# Antibody variants against a putative sigma factor

The target was a putative sigma factor from Clostridium: MISQGKLIEGMLNDYIDLENSIKNLELDIEELENYYVGISSISMGEKSSHTYKINRPTENEVLSKEEKITRLRELKRSNEIRKERIDNALNVLSDNERDVIYFKYLKYRNKSWCFVAKQMDLSEAWVRRLRDKAIDKMIPIVYPGKNELSRKIISL

The starting antibody Fv, numbered sequentially along each chain, was: VH: EVQLVQSGAEVKKPGESLKISCKGSGYDFYKGGLGWVRQMPGKGLEWMGLIYFYRLDTEYSPSFQGQVTISADKSITTAYLQWSSLKASDTAMYYCARASIDSSELLASWGQGTLVTVSS VL: DIVMTQTPLSSPVTLGQPASISCRSSQSLVTYTGPTLLSWLQQRPGQPPRLLIYEVSNRASGVPDRFSGSGAGTDFTLKISRVEAEDVGVYYCMQDGDDPYTFGGGTKVEIK

Every structure and outcome here was computed, and none was measured in an experiment.

1. We began with light Y32M/Y101E. Tyr32, in CDR-L1, lay against target Gly5, Lys6, Arg131, Asp132 and Ile135 and hydrogen-bonded to Glu9, while Tyr101, in CDR-L3, hydrogen-bonded to target Lys133. The pair was predicted to weaken binding greatly, so the starting design remained our template, the best so far. The mutant could not be placed reliably on the target, and either mutation may have been responsible.

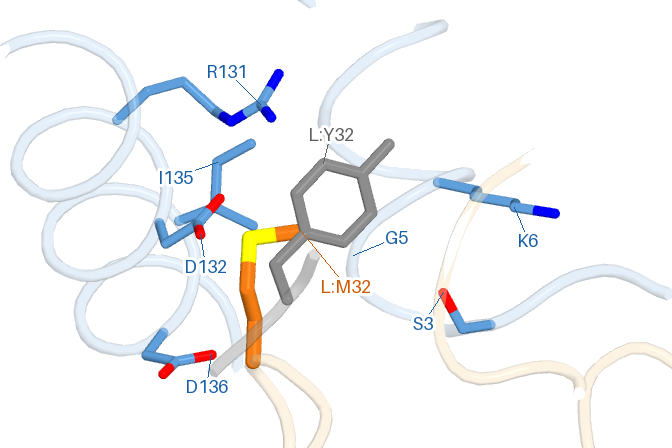
Light Y32M is shown with the old side chain gray, the new one orange, and target residues including Lys6, Arg131 and Ile135 blue. Here and below, any dashes link polar atoms that lie close in one sampled model; only those that persist from model to model count as bonds in the text.

2. Next came heavy Y54H/E59R, in CDR-H2. Tyr54 rested on target Gln119 and Met120, and Glu59 hydrogen-bonded to target Ser94. In summary, the prediction was a setback. No dependable binding geometry emerged, so the cost could have come from the smaller ring, the charge reversal or both.

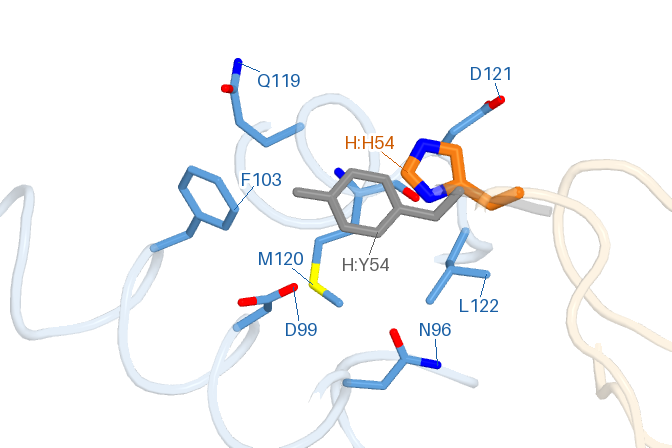
Heavy Y54H is shown with target Asp99, Gln119 and Met120.

3. Light G97Y replaced a CDR-L3 glycine that grazed target Lys133. When it was introduced, the modelled complex was tighter, and this mutant became the template. The tyrosine only brushed target Asp136, but heavy Lys31 and Tyr54 now reached target Leu122. The benefit may therefore have come from a shift in how the antibody sat.

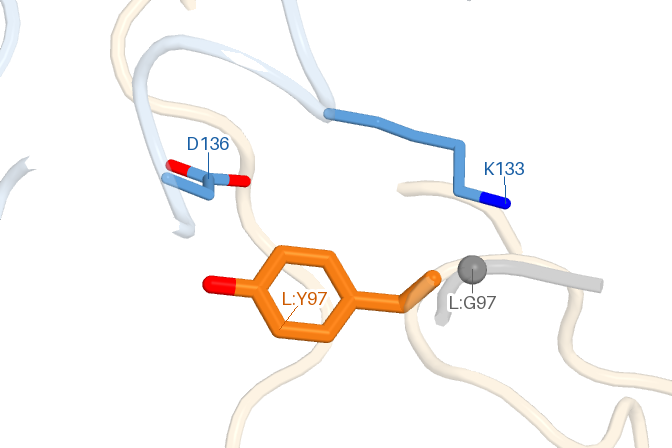
Light G97Y appears with target Lys133 and Asp136.

4. Heavy G32R/I101V changed CDR-H1 and CDR-H3 together. In this template, Gly32 lightly touched target Leu122 and Trp126, and Ile101 just reached target Ser123. After these mutations, the antibody was expected to bind more loosely. Both new residues made only marginal contact, and heavy Tyr54 came away from target Leu122. Arginine's bulk may have disturbed the neighboring loop, though its effect was not separated from valine's.

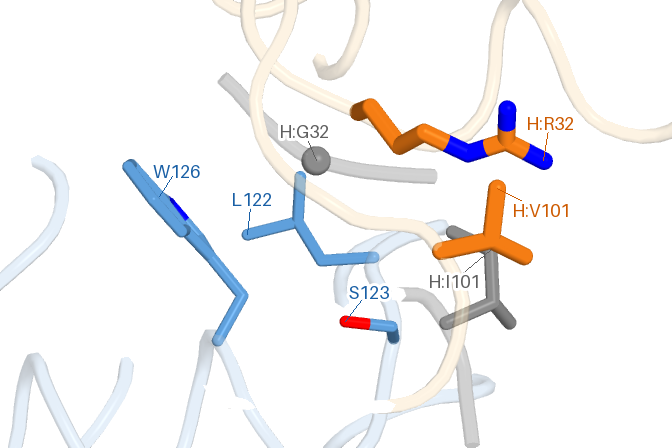
Heavy G32R/I101V is drawn with target Leu122, Ser123 and Trp126.

5. Light Y32N changed only the tyrosine that lay across the target's helices near Lys6 and Ile135, now hydrogen-bonded to target Glu9 and Arg131. In silico, it lowered affinity sharply. No trustworthy pose was found. Asparagine can form hydrogen bonds, but it presumably lacked the ring's reach and broad packing surface.

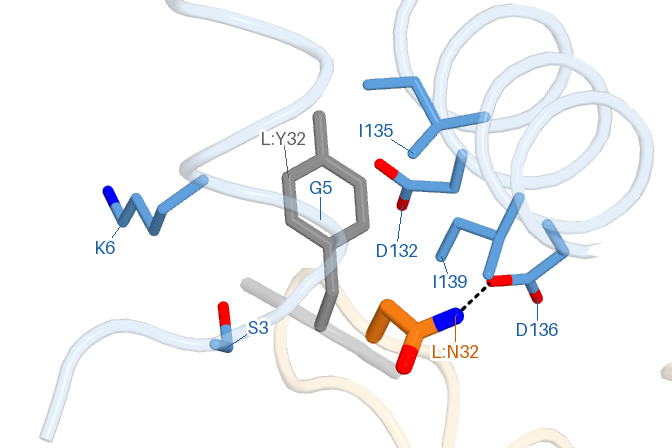
Light Y32N is shown with target Gly5, Lys6, Asp132 and Ile135.

6. Light D96E lengthened a CDR-L3 side chain that formed a salt bridge with target Arg129. This conservative mutation left predicted binding about as it was, and it was not kept. Glutamate made the same bridge, suggesting that either length could deliver the negative charge.

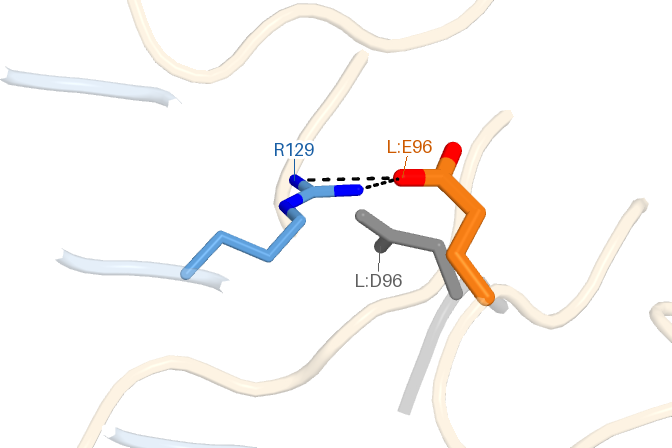
Light D96E appears with target Arg129.

7. Light Y32R put a long, positive side chain in place of the tyrosine that met target Lys6, Glu9 and Arg131. It was predicted to weaken binding severely, and the complex could not be modelled with confidence. Nearby positive charges may have repelled arginine, but loss of the aromatic ring was the simpler explanation, since it also fitted the asparagine and methionine mutants.

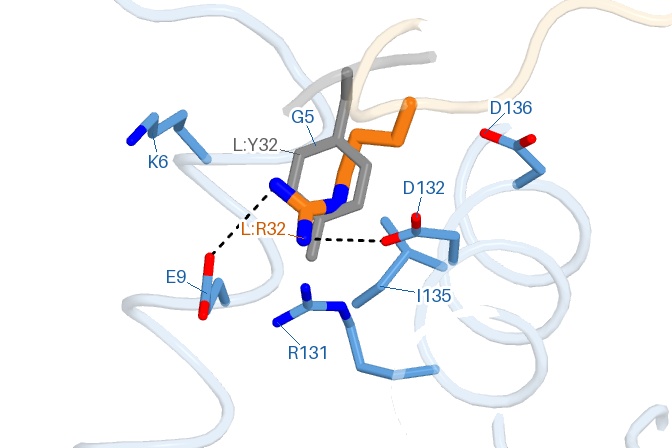
Light Y32R is drawn with target Lys6, Glu9, Arg131 and Asp132.

8. Heavy Y52L/E59I took us back to CDR-H2. Tyr52 pressed against target Trp126 and Leu130, while Glu59 sat near the like charge of target Glu97. The computed verdict was a major setback, with no reliable pose to inspect. Any relief of repulsion was apparently outweighed by lost aromatic packing, a hydrophobic residue in polar surroundings, or both.

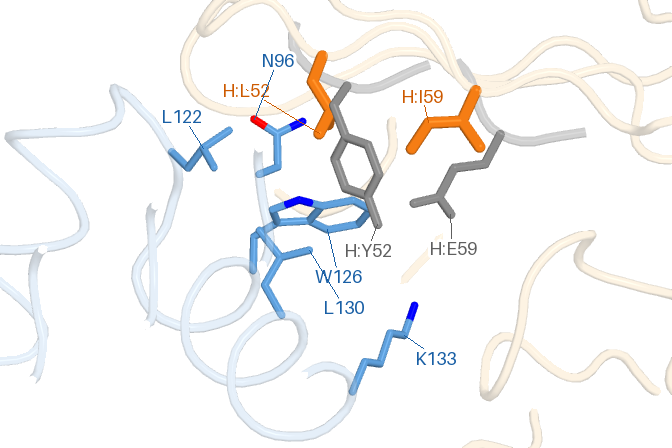
Heavy Y52L/E59I is shown with target Asn96, Trp126 and Leu130.

9. Heavy G33L/D57S altered a CDR-H1 glycine that skimmed target Trp126 and a CDR-H2 aspartate that hydrogen-bonded to target Asn96, close to target Asp95. With both introduced, the predicted complex was tighter, and the pair entered the template. Leu33 packed against the tryptophan, while Ser57 kept the hydrogen bond without the negative charge. Heavy Gly32 gained a backbone hydrogen bond with target Asp121, and heavy Tyr52 took over contact with target Leu122 from heavy Lys31 and Tyr54. Added hydrophobic contact and reduced repulsion were both plausible causes, but neither mutation was tested alone.

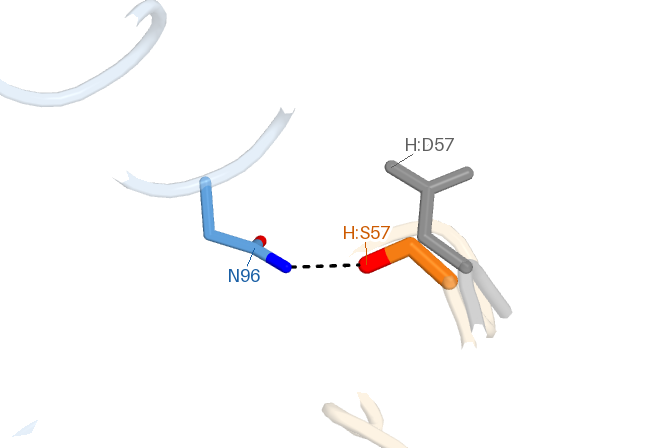
Heavy D57S appears with target Asn96, with the old binder laid onto the new pose.

10. Heavy G32Y replaced the glycine whose backbone now bonded to that of target Asp121. After this mutation, the antibody was expected to hold more loosely. Tyrosine found no lasting contact and the backbone bond vanished, as did the contacts of heavy Tyr54 with target Gln119 and heavy Glu59 with target Ser94. Together with the earlier arginine mutant, this suggested that bulk here hindered the loop's close approach.

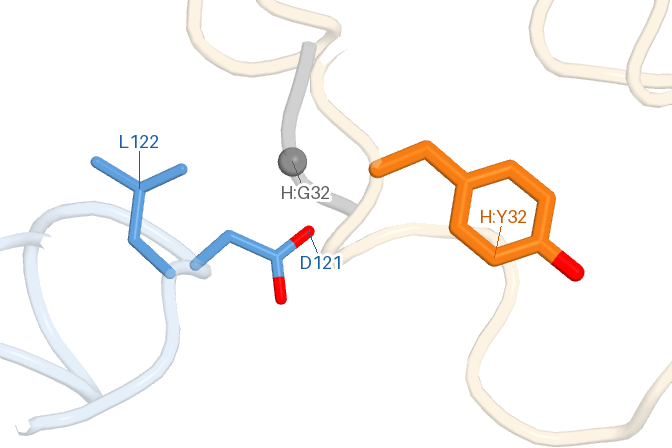
Heavy G32Y is drawn with target Asp121 and Leu122.

11. Light D99S removed a CDR-L3 charge that only just reached target Lys137. In silico, affinity hardly changed, and the template stayed. Serine made no persistent contact, so the aspartate had probably contributed little in this template.

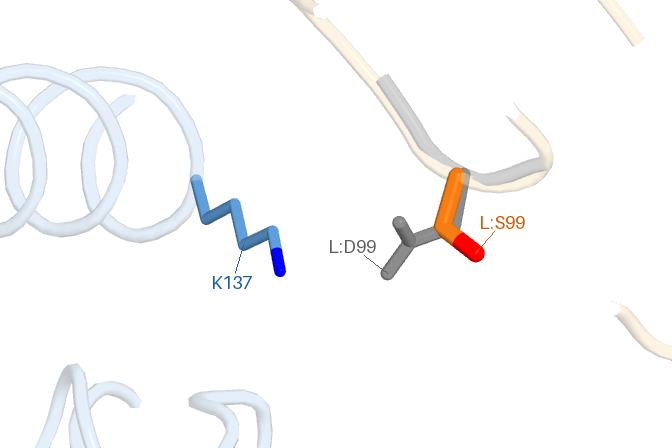
Light D99S is shown with target Lys137.

12. Heavy D102E extended a CDR-H3 residue at the edge of target Ser123. This exchange of acids left computed binding much the same and was set aside. Glutamate remained just as peripheral, its extra length apparently finding no new partner.

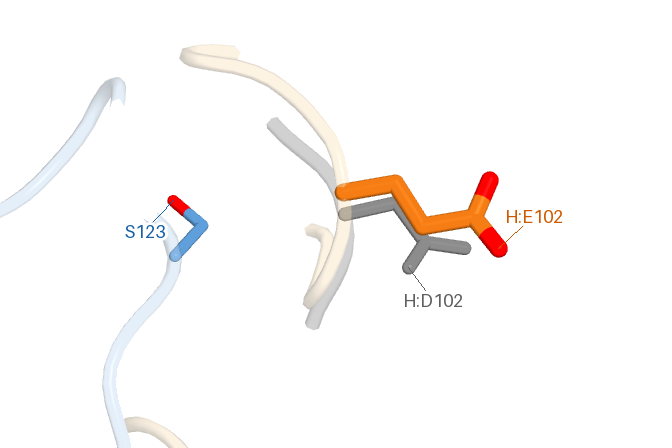
Heavy D102E appears with target Ser123.

13. Heavy S104N changed a CDR-H3 serine that nestled against target Ala125 and Trp126 and hydrogen-bonded through its backbone to target Arg129. It had no clear effect on predicted binding and was not adopted. Asparagine lost the packing but kept the backbone bond, which may explain the tolerance.

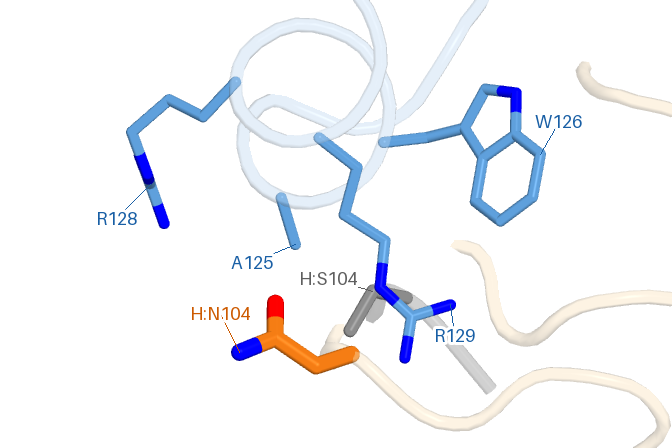
Heavy S104N is drawn with target Ala125, Trp126, Arg128 and Arg129.

14. Heavy S104N/light T33S paired that mutation with one in CDR-L1, where Thr33 both touched and hydrogen-bonded to target Asp132. The prediction amounted to a neutral change, and neither was retained. Light Ser33 kept the hydrogen bonds without the packing, while heavy Asn104 lay against target Ala125 and Arg129 with its backbone bond intact. Threonine's methyl group seemed dispensable.

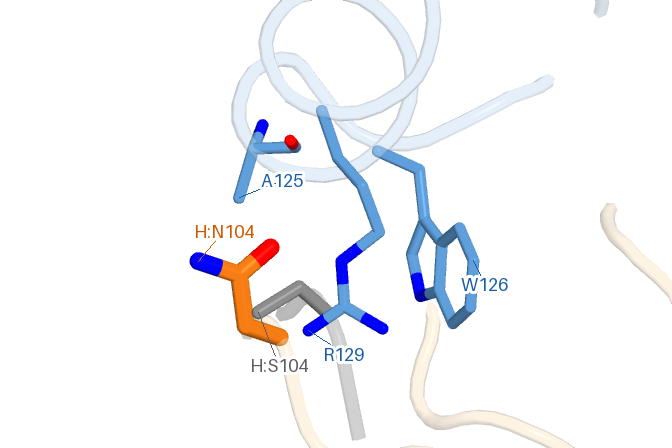
Heavy S104N is shown with target Ala125, Trp126 and Arg129.

15. Light P35N replaced a CDR-L1 proline in glancing contact with target Asp132. This loop mutation strengthened predicted binding and was carried forward. Asparagine itself had no stable target contact. However, light Tyr32 gained a hydrogen bond to target Arg131, and light Asp96 and Asp99 gained salt bridges to target Lys133 and Lys137, respectively. Some hydrogen bonds to target Asp132 and Trp126 were lost. Removing proline's backbone constraint may have let the light-chain loops settle differently.

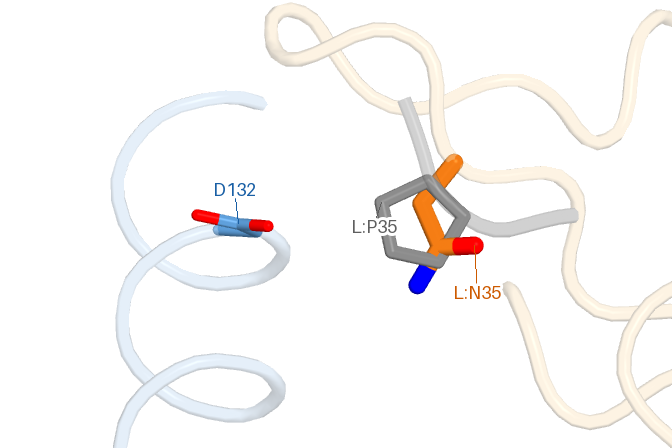
Light P35N appears with target Asp132.

The best design overall carried heavy G33L/D57S and light P35N/G97Y. It ranked far above the start in predicted binding, with a confidently modelled interface.

Its sequence was: VH: EVQLVQSGAEVKKPGESLKISCKGSGYDFYKGLLGWVRQMPGKGLEWMGLIYFYRLSTEYSPSFQGQVTISADKSITTAYLQWSSLKASDTAMYYCARASIDSSELLASWGQGTLVTVSS VL: DIVMTQTPLSSPVTLGQPASISCRSSQSLVTYTGNTLLSWLQQRPGQPPRLLIYEVSNRASGVPDRFSGSGAGTDFTLKISRVEAEDVGVYYCMQDYDDPYTFGGGTKVEIK

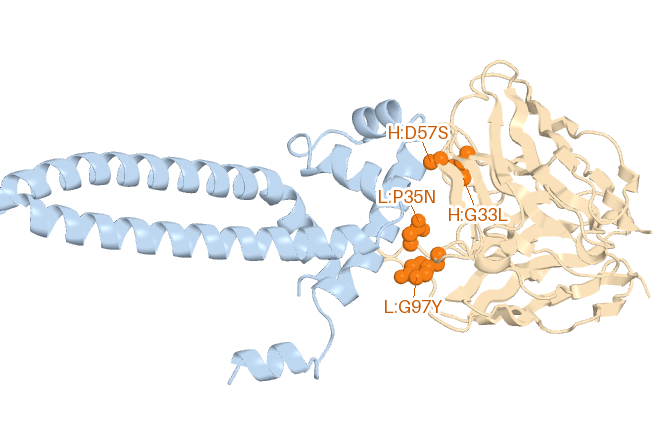
The whole final complex is shown with the target pale blue, the binder pale orange, and side chains that differ from the start as orange spheres.

So what did this target want? In the light chain, the predictions most clearly favored Tyr32, with its ring spread across the target's helices and hydrogen bonds to target Glu9 and Arg131. The basic target residues Arg129, Lys133 and Lys137 were met by light Glu55, Asp96 and Asp99, although either acid served at position 96 and the charge at 99 was dispensable when tested. The predictions also favored tyrosine at light 97, which ultimately hydrogen-bonded to target Asp136, and asparagine over proline at light 35.

In the heavy chain, they favored glycine at 32, for backbone pairing with target Asp121, and the combination of hydrophobic Leu33 on target Trp126 with small, neutral Ser57 beside target Asn96. Heavy Tyr52 and Tyr54 covered target Met120, Leu122 and Leu130, and heavy Glu59 hydrogen-bonded to target Ser94 and Asn96. These three looked worth keeping, though they were changed only in double mutants.

The predictions argued most directly against removing the ring of light Tyr32 or adding bulk at heavy Gly32, while conservative changes at heavy 102 and 104 offered little.